Client: A tyrosine on one strand of my target, a NUDIX domain-containing protein from Halobacterium, lies against two loops of my nanobody.

The target is: MDDYALVLNVDAAVVRGDDYLVVKRSSEEEHAAGTLSFPGRKVDSDALGDAIRETARREDHDEVGVETGVVEYVTGSPFTANESTECLNVVVHCEYESGEPEVREPEEVADVFWLGYDELADHKDVPEQVREYADAVEASR

The starting nanobody is: QVQLQESGGGLVQAGGSLRLSCAVSGITVSILIMYWYRQAPGKQRELVAIILPDGITLYADSAKGRFTISRDNTKNTVYLQMDNLKPEDTAVYYCNADGSIGDYWGQGTQVTVSS

Modelled complex:
Amino acid sequence: MDDYALVLNVDAAVVRGDDYLVVKRSSEEEHAAGTLSFPGRKVDSDALGDAIRETARREDHDEVGVETGVVEYVTGSPFTANESTECLNVVVHCEYESGEPEVREPEEVADVFWLGYDELADHKDVPEQVREYADAVEASR
Amino acid sequence: QVQLQESGGGLVQAGGSLRLSCAVSGITVSILIMYWYRQAPGKQRELVAIILPDGITLYADSAKGRFTISRDNTKNTVYLQMDNLKPEDTAVYYCNADGSIGDYWGQGTQVTVSS
């Protein structure tokens, strides 16, 4: 049985002190509307070198308006999306450097804000998988 | 000083096999995201395979079922096993490492698949 992933996503856990930057998914999203997650984006199929880290930095800037420095791999999680599409989600830890978080892509993101790890871990709108990602990031710090 | 050095390329007939190696020095390979890319003449460089630090792998559609990326942490080396090679696989193959503050590239190894 092959565990080949077909689509590669990057979730960027942007951390400032004890706080994680979270996005609230737009009501216009077909899945997981209104849930909290990390900024994330699919890796372009023609990306060159440093594809995962560069995708994370671009997503942080383009979607939520923050600049990050160090980007470190945390974990990978295969999953099956919508129409039986096999995916691999890579979670990275991004060290916050500057910028005031703001919604730059309102069709995908309804809100963005800082949330402490303890609050994120117990939050009713945080899916179990995102909680597990946050736990993995916290353990890597 | 981080260095990546590819080897194992060469001329092979269609249907044949080659194993590429990427020897890494100056950093422990097991903490890196390691990639294989290839570039055919006149084309853009394209991703072939990824191996994550925890051993999870991802392949381009063109490589699935024929290529296998692997890592030997005791030799600090990443491999690309290429089976059932086709003329379309002819390219310079590059290994690439994704480090915490930069990326690192090898110089490339030529693979030529004759029909």
């Amino acid at each position: 049985m092959d565990d080949y992933a077909l689509v590669l996503n990057v979730d960027a856990a942007v951390v400032r002190g004890d706080d994680y930057l979270v996005v609230k998914r737009s009501s216009e999203e077909e899945h997981a509307a209104g849930t909290l997650s990390f900024p994330g984006r699919k890796v372009d199929s023609d990306a060159l070198g440093d594809a995962i880290r560069e995708t994370a930095r671009r997503e942080d800037h383009d979607e939520v308006g923050v600049e990050t420095g160090v980007v470190e791999y945390v974990t990978g999680s295969p999953f099956t999306a919508n129409e039986s599409t096999e995916c691999l989600n890579v979670v990275v830890h991004c060290e916050y450097e500057s910028g005031e978080p703001e919604v730059r892509e309102p069709e995908e993101v309804a809100d963005v804000f800082w949330l402490g790890y303890d609050e994120l871990a117990d939050h009713k709108d945080v899916p179990e998988q995102v909680r597990e990602y946050a736990d993995a990031v916290e353990a890597s710090r | 000083q981080v260095q990546l050095q590819e080897s194992g390329g060469g001329l092979v007939q269609a249907g044949g096999s080659l194993r590429l190696s990427c020897a890494v020095s100056g950093i422990t390979v097991s903490i890196l995201i390691m990639y294989w890319y290839r570039q055919a003449p006149g084309k853009q460089r394209e991703l072939v395979a990824i191996i994550l630090p925890d051993g999870i792998t991802l392949y381009a559609d063109s490589a699935k079922g024929r290529f296998t990326i692997s890592r030997d942490n005791t030799k600090n080396t990443v491999y690309l096993q290429m089976d059932n090679l086709k003329p379309e696989d002819t390219a310079v193959y590059y290994c690439n490492a994704d480090g915490s503050i930069g990326d690192y590239w090898g110089q490339g190894t030529q693979v030529t698949v004759s029909s």

How do they meet?

Consultant: With both chains numbered sequentially, target Tyr73 touches the binder's CDR1 and CDR2. CDR2 also covers target Leu8 and Leu88, while CDR3 meets Arg53 on a target helix. All structures and effects here come from prediction, and real binding may differ.

Client: What does Tyr35Ala + Pro53Leu do to the binder?

Consultant: This mutant is expected to be a much weaker binder. In CDR1, Tyr35 rests on target Ala51; in CDR2, Pro53 rests on target Tyr73. Losing a large ring or a rigid proline could hurt, but no reliable pose emerges to show how.

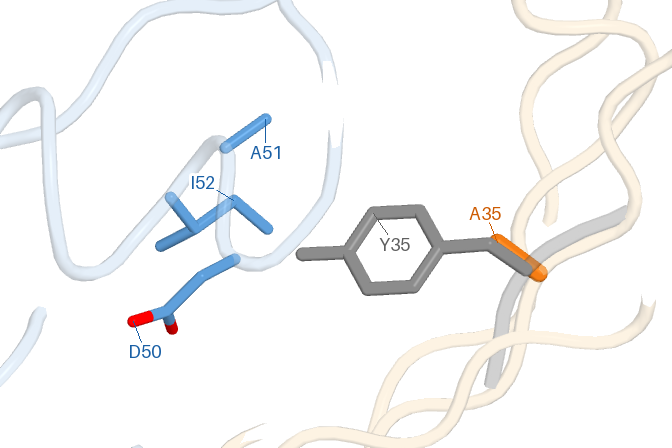
Tyr35Ala on the parent's pose near target Ala51 and Ile52, with the old side chain gray, the new orange and target residues blue. In every panel, a dashed line is a polar contact in that particular model; the description keeps to bonds found in a majority of the models.

Client: And Asp98Arg + Gly99Arg, in CDR3?

Consultant: A much weaker binder is expected, with no dependable pose. Binder Asp98 forms a salt bridge with target Arg53, and Gly99 grazes it. Two arginines there probably replace attraction with repulsion.

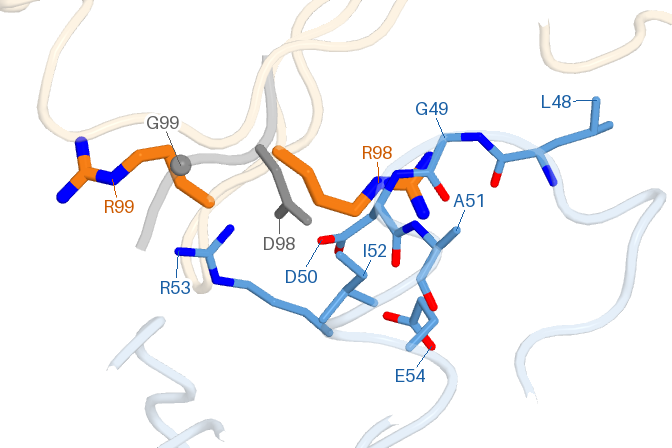
Asp98Arg + Gly99Arg on the parent's pose near target Asp50 and Arg53.

Client: Pro53Ile + Asp103Asn?

Consultant: Predicted binding is about the same. Isoleucine keeps the contact with target Tyr73, so proline seems dispensable there. In CDR3, Asn103 settles against target Asp50, which the aspartate only brushes.

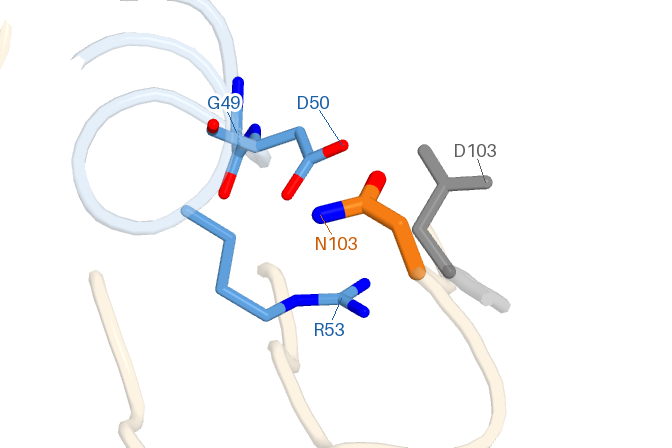
Asp103Asn beside target Gly49, Asp50 and Arg53.

Client: What about Ser100Asp, in CDR3?

Consultant: Expect a comparable binder. Serine skims target Val70 and Val71, whereas aspartate reaches target Glu72. The like charges may cancel any benefit of closer contact.

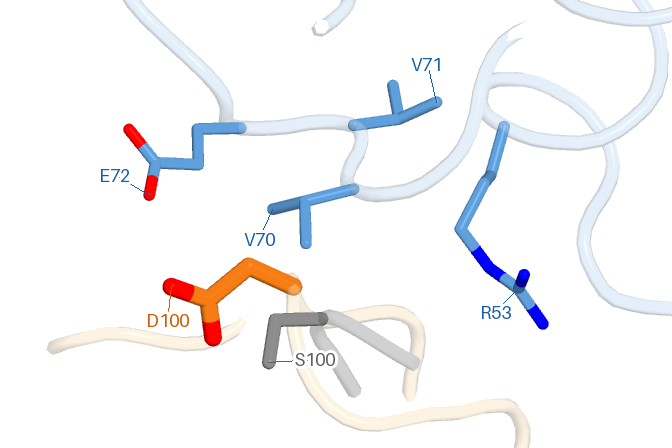
Ser100Asp near target Val70, Val71 and Glu72.

Client: And Ser100Pro?

Consultant: This is expected to be a stronger binder, and it becomes the parent sequence. Pro100's backbone hydrogen-bonds to target Arg53 and the backbone of Val71. Binder Asp98 trades its salt bridge for a bond to Arg53's backbone. Proline plausibly stiffens CDR3 in a shape that suits the helix.

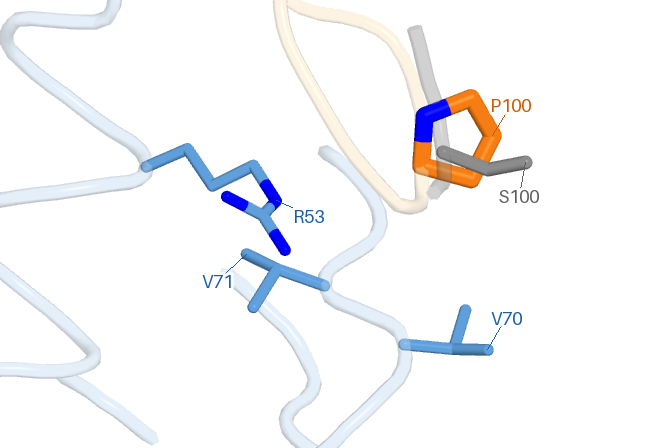
Ser100Pro with target Arg53, Val70 and Val71.

Client: Tyr59Val, in CDR2?

Consultant: The prediction is essentially unchanged. Either side chain only brushes target Leu6, so the ring appears to contribute little.

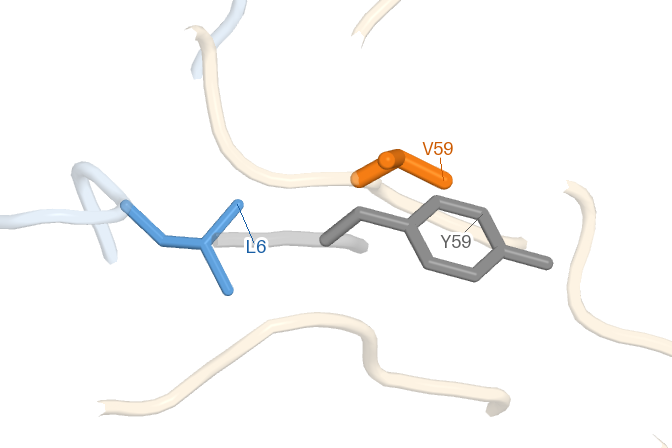
Tyr59Val next to target Leu6.

Client: Ile33Phe + Asp98Glu?

Consultant: The mutant should bind much like the parent sequence. In CDR1, phenylalanine touches target Ile52 and Tyr73, as isoleucine does. The longer Glu98 bonds to the backbone of target Ala51, Ile52 and Arg53, but nears negative Asp50, and binder Tyr35 loses a hydrogen bond. Gains and losses may balance.

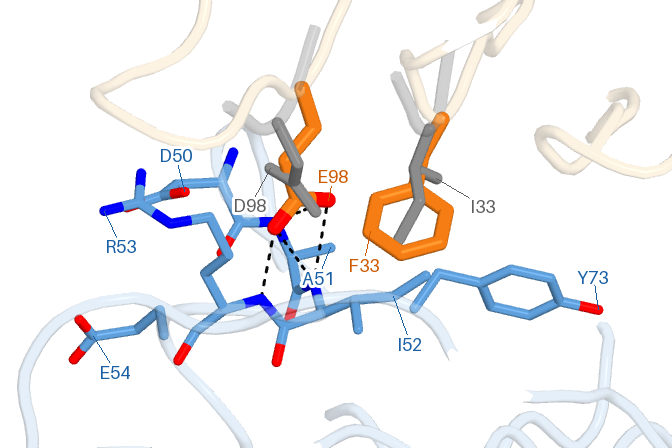
Ile33Phe + Asp98Glu with target Asp50 through Glu54 and Tyr73.

Client: Ile33Phe + Gly55Asp?

Consultant: That pair is expected to make a far weaker binder. Phe33 keeps the same partners, and CDR2 position 55 has no lasting target contact before or after. CDR3 loses some backbone bonds, but so does the harmless Tyr59Val mutant, so contacts don't explain the drop. Perhaps the CDR2 turn needs glycine's flexibility.

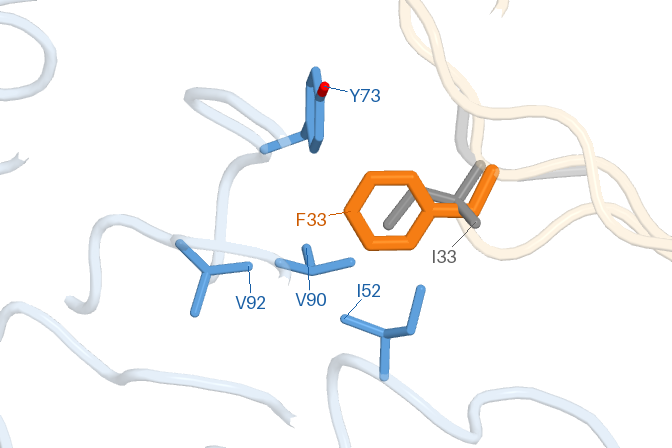
Ile33Phe near target Ile52, Tyr73 and Val90.

Client: Asn96Arg + Asp103Arg, both in CDR3?

Consultant: We expect a weaker binder. Neither position holds a steady contact in the parent sequence, and the arginines bond to the backbone of target Asp50 and Gly49, respectively. However, binder Tyr35 and Pro100 lose their bonds to target Ile52 and Val71, so the bulk may disturb the fit.

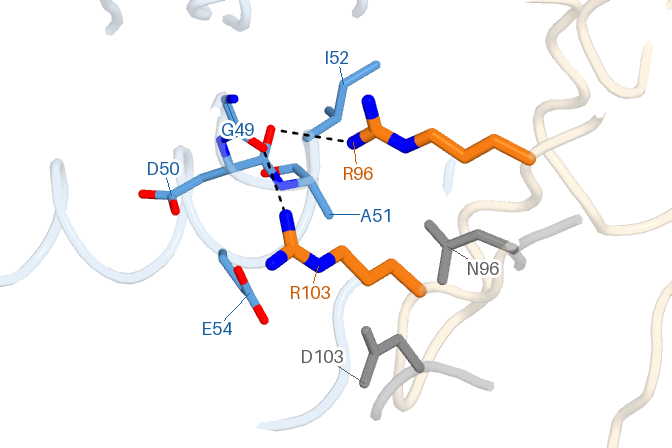
Asn96Arg + Asp103Arg near target Gly49 and Asp50.

Client: Tyr35Glu + Asp103Arg?

Consultant: Predicted binding is weaker. Tyr35 covers target Ala51 and Ile52, whereas glutamate scarcely reaches Ile52. Arg103 finds target Ala51 and the Asp50 backbone, and the pose shifts. A charge may be a poor substitute for a ring on this nonpolar patch, though either edit could be responsible.

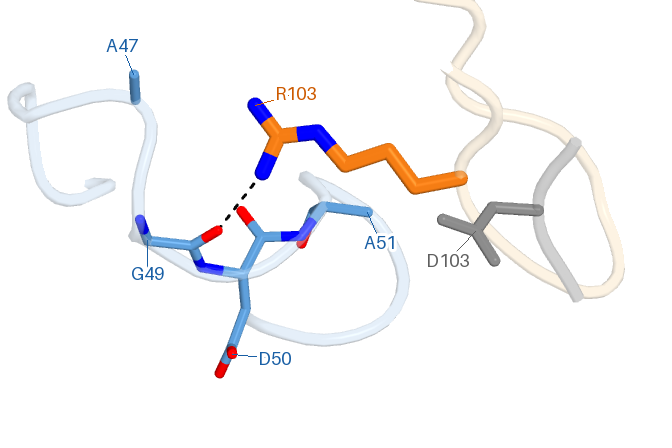
Asp103Arg near target Gly49, Asp50 and Ala51.

Client: Ile56Leu + Asp98Glu?

Consultant: This mutant is expected to be a much stronger binder, and it is the new parent sequence. Glu98 again bonds to the backbone of target Ala51, Ile52 and Arg53. Backbone NH groups at a helix's start are natural partners for a carboxylate, and glutamate reaches more of them than aspartate. In CDR2, Leu56 keeps isoleucine's contact with target Gly76. Since Asp98Glu brings no net gain alongside Ile33Phe, the credit stays with the pair.

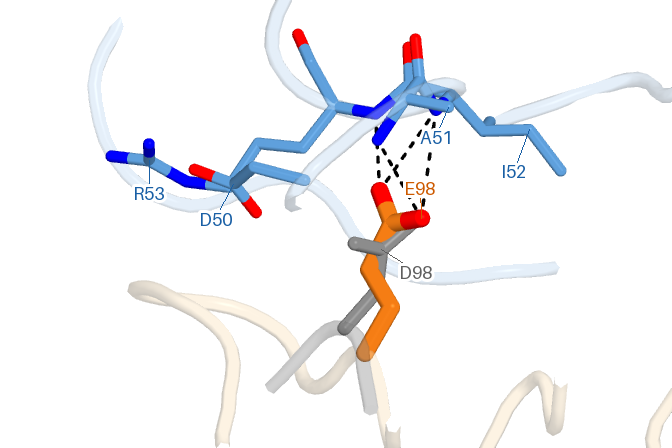
Asp98Glu with target Asp50, Ala51, Ile52 and Arg53.

Client: Ile33Leu + Pro53Gly?

Consultant: A far weaker binder is predicted, and its pose is uncertain. Both original residues lean on target Tyr73. Glycine removes a side chain there and may loosen CDR2, while leucine's different branching could also matter.

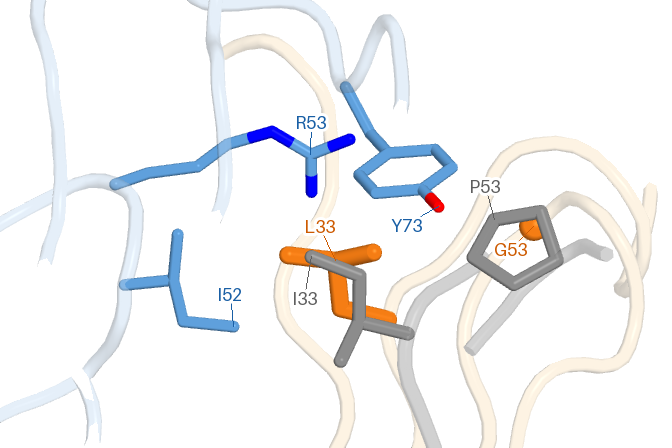
Ile33Leu + Pro53Gly on the parent's pose near target Ile52 and Tyr73.

Client: Leu58Asn, in CDR2?

Consultant: On its own, this edit is expected to give a weaker binder. Leucine nestles among target Leu6, Leu8, Glu86, Cys87 and Leu88. With asparagine, the binder adopts another pose and bonds to the backbone of target Ser45. The largely hydrophobic patch probably has little to offer a polar amide.

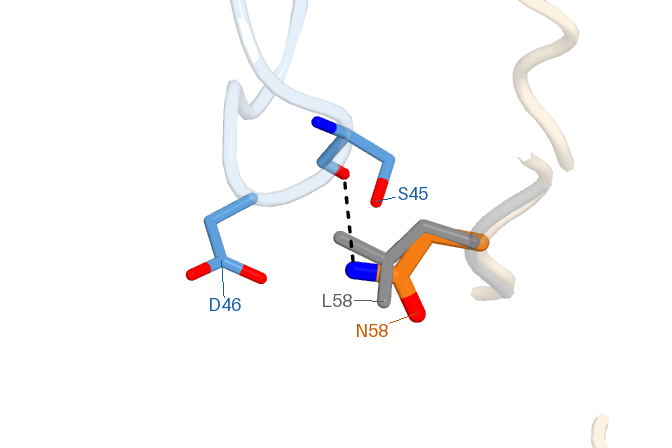
Leu58Asn near target Ser45 and Asp46, with the old binder laid onto the new pose.

Client: Thr57Tyr + Asp103Tyr?

Consultant: The expectation is a weaker binder. CDR2's Thr57 grazes target Leu88, and tyrosine finds no steady partner. Tyr103 still touches target Gly49 and Asp50 but lacks aspartate's bond to the Asp50 backbone, and framework Tyr37 loses its bond to Gly49. The rings seem to cost hydrogen bonds for little return.

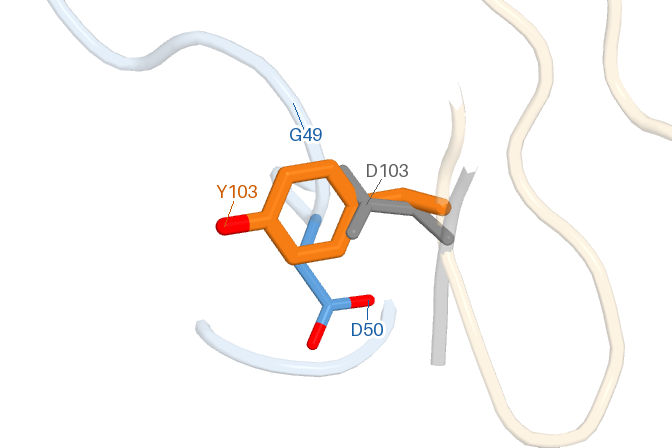
Asp103Tyr beside target Gly49 and Asp50.

Client: Tyr59Val + Gly99Leu?

Consultant: This is expected to be a stronger binder, so it becomes the parent sequence. Val59 remains marginal, while Leu99's backbone bonds to target Arg53, which glycine only skims. Tyr59Val alone changes little in an earlier parent, which points to Gly99Leu, perhaps through a steadier CDR3.

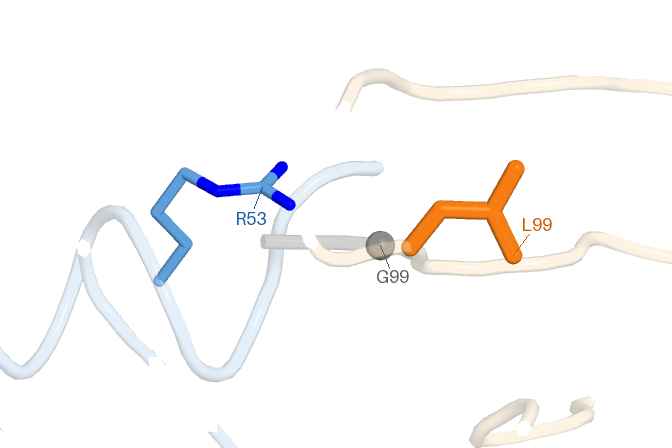
Gly99Leu beside target Arg53.

Client: Leu52Ile, in the binder's CDR2?

Consultant: Expect an equivalent binder, so the parent sequence stays. Both side chains touch target Tyr73 and Leu88, with isoleucine exchanging Val90 for Gly76. Binder Asp54 gains bonds to target Thr75 and Gly76, but Leu99 loses its bond to Arg53, apparently an even trade.

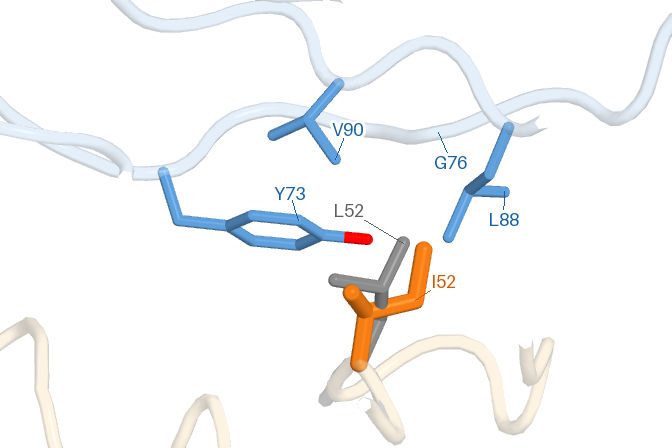
Leu52Ile among target Tyr73, Gly76, Leu88 and Val90.

Client: Which design comes out best?

Consultant: The one carrying Ile56Leu + Tyr59Val + Asp98Glu + Gly99Leu + Ser100Pro. It is expected to be a much stronger binder than the start, and its interface is confidently modelled.

Its sequence is: QVQLQESGGGLVQAGGSLRLSCAVSGITVSILIMYWYRQAPGKQRELVAIILPDGLTLVADSAKGRFTISRDNTKNTVYLQMDNLKPEDTAVYYCNAELPIGDYWGQGTQVTVSS

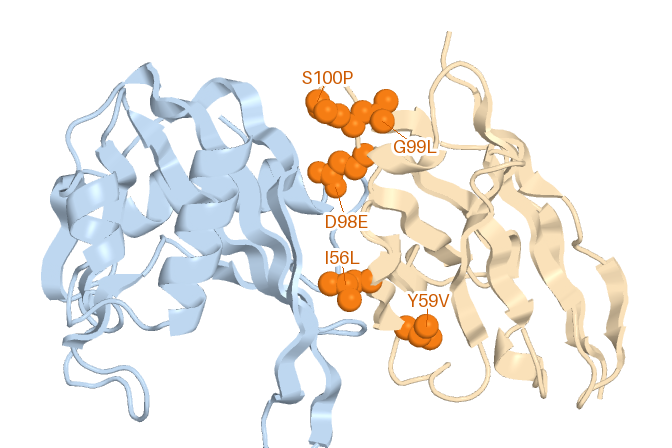
The final complex, with the target pale blue, the binder pale orange and the changed side chains as orange spheres.

Client: What does this target want from a binder?

Consultant: The predictions favor hydrophobic cover for its strands: binder positions 33, 52 and 53 around target Tyr73, Leu56 over Gly76 and Pro78, and especially Leu58 against Leu6 and Leu88. At the target helix, they favor binder Tyr35 on Ala51, Glu98 bonding to the backbone, and Leu99 and Pro100 offering their own backbone to Arg53.

They disfavor a polar residue at binder position 58. On the less certain evidence of paired edits, they also disfavor arginines at 96, 98 and 99, bulky residues at 103, a very small residue at 53, and replacing Tyr35 or Gly55.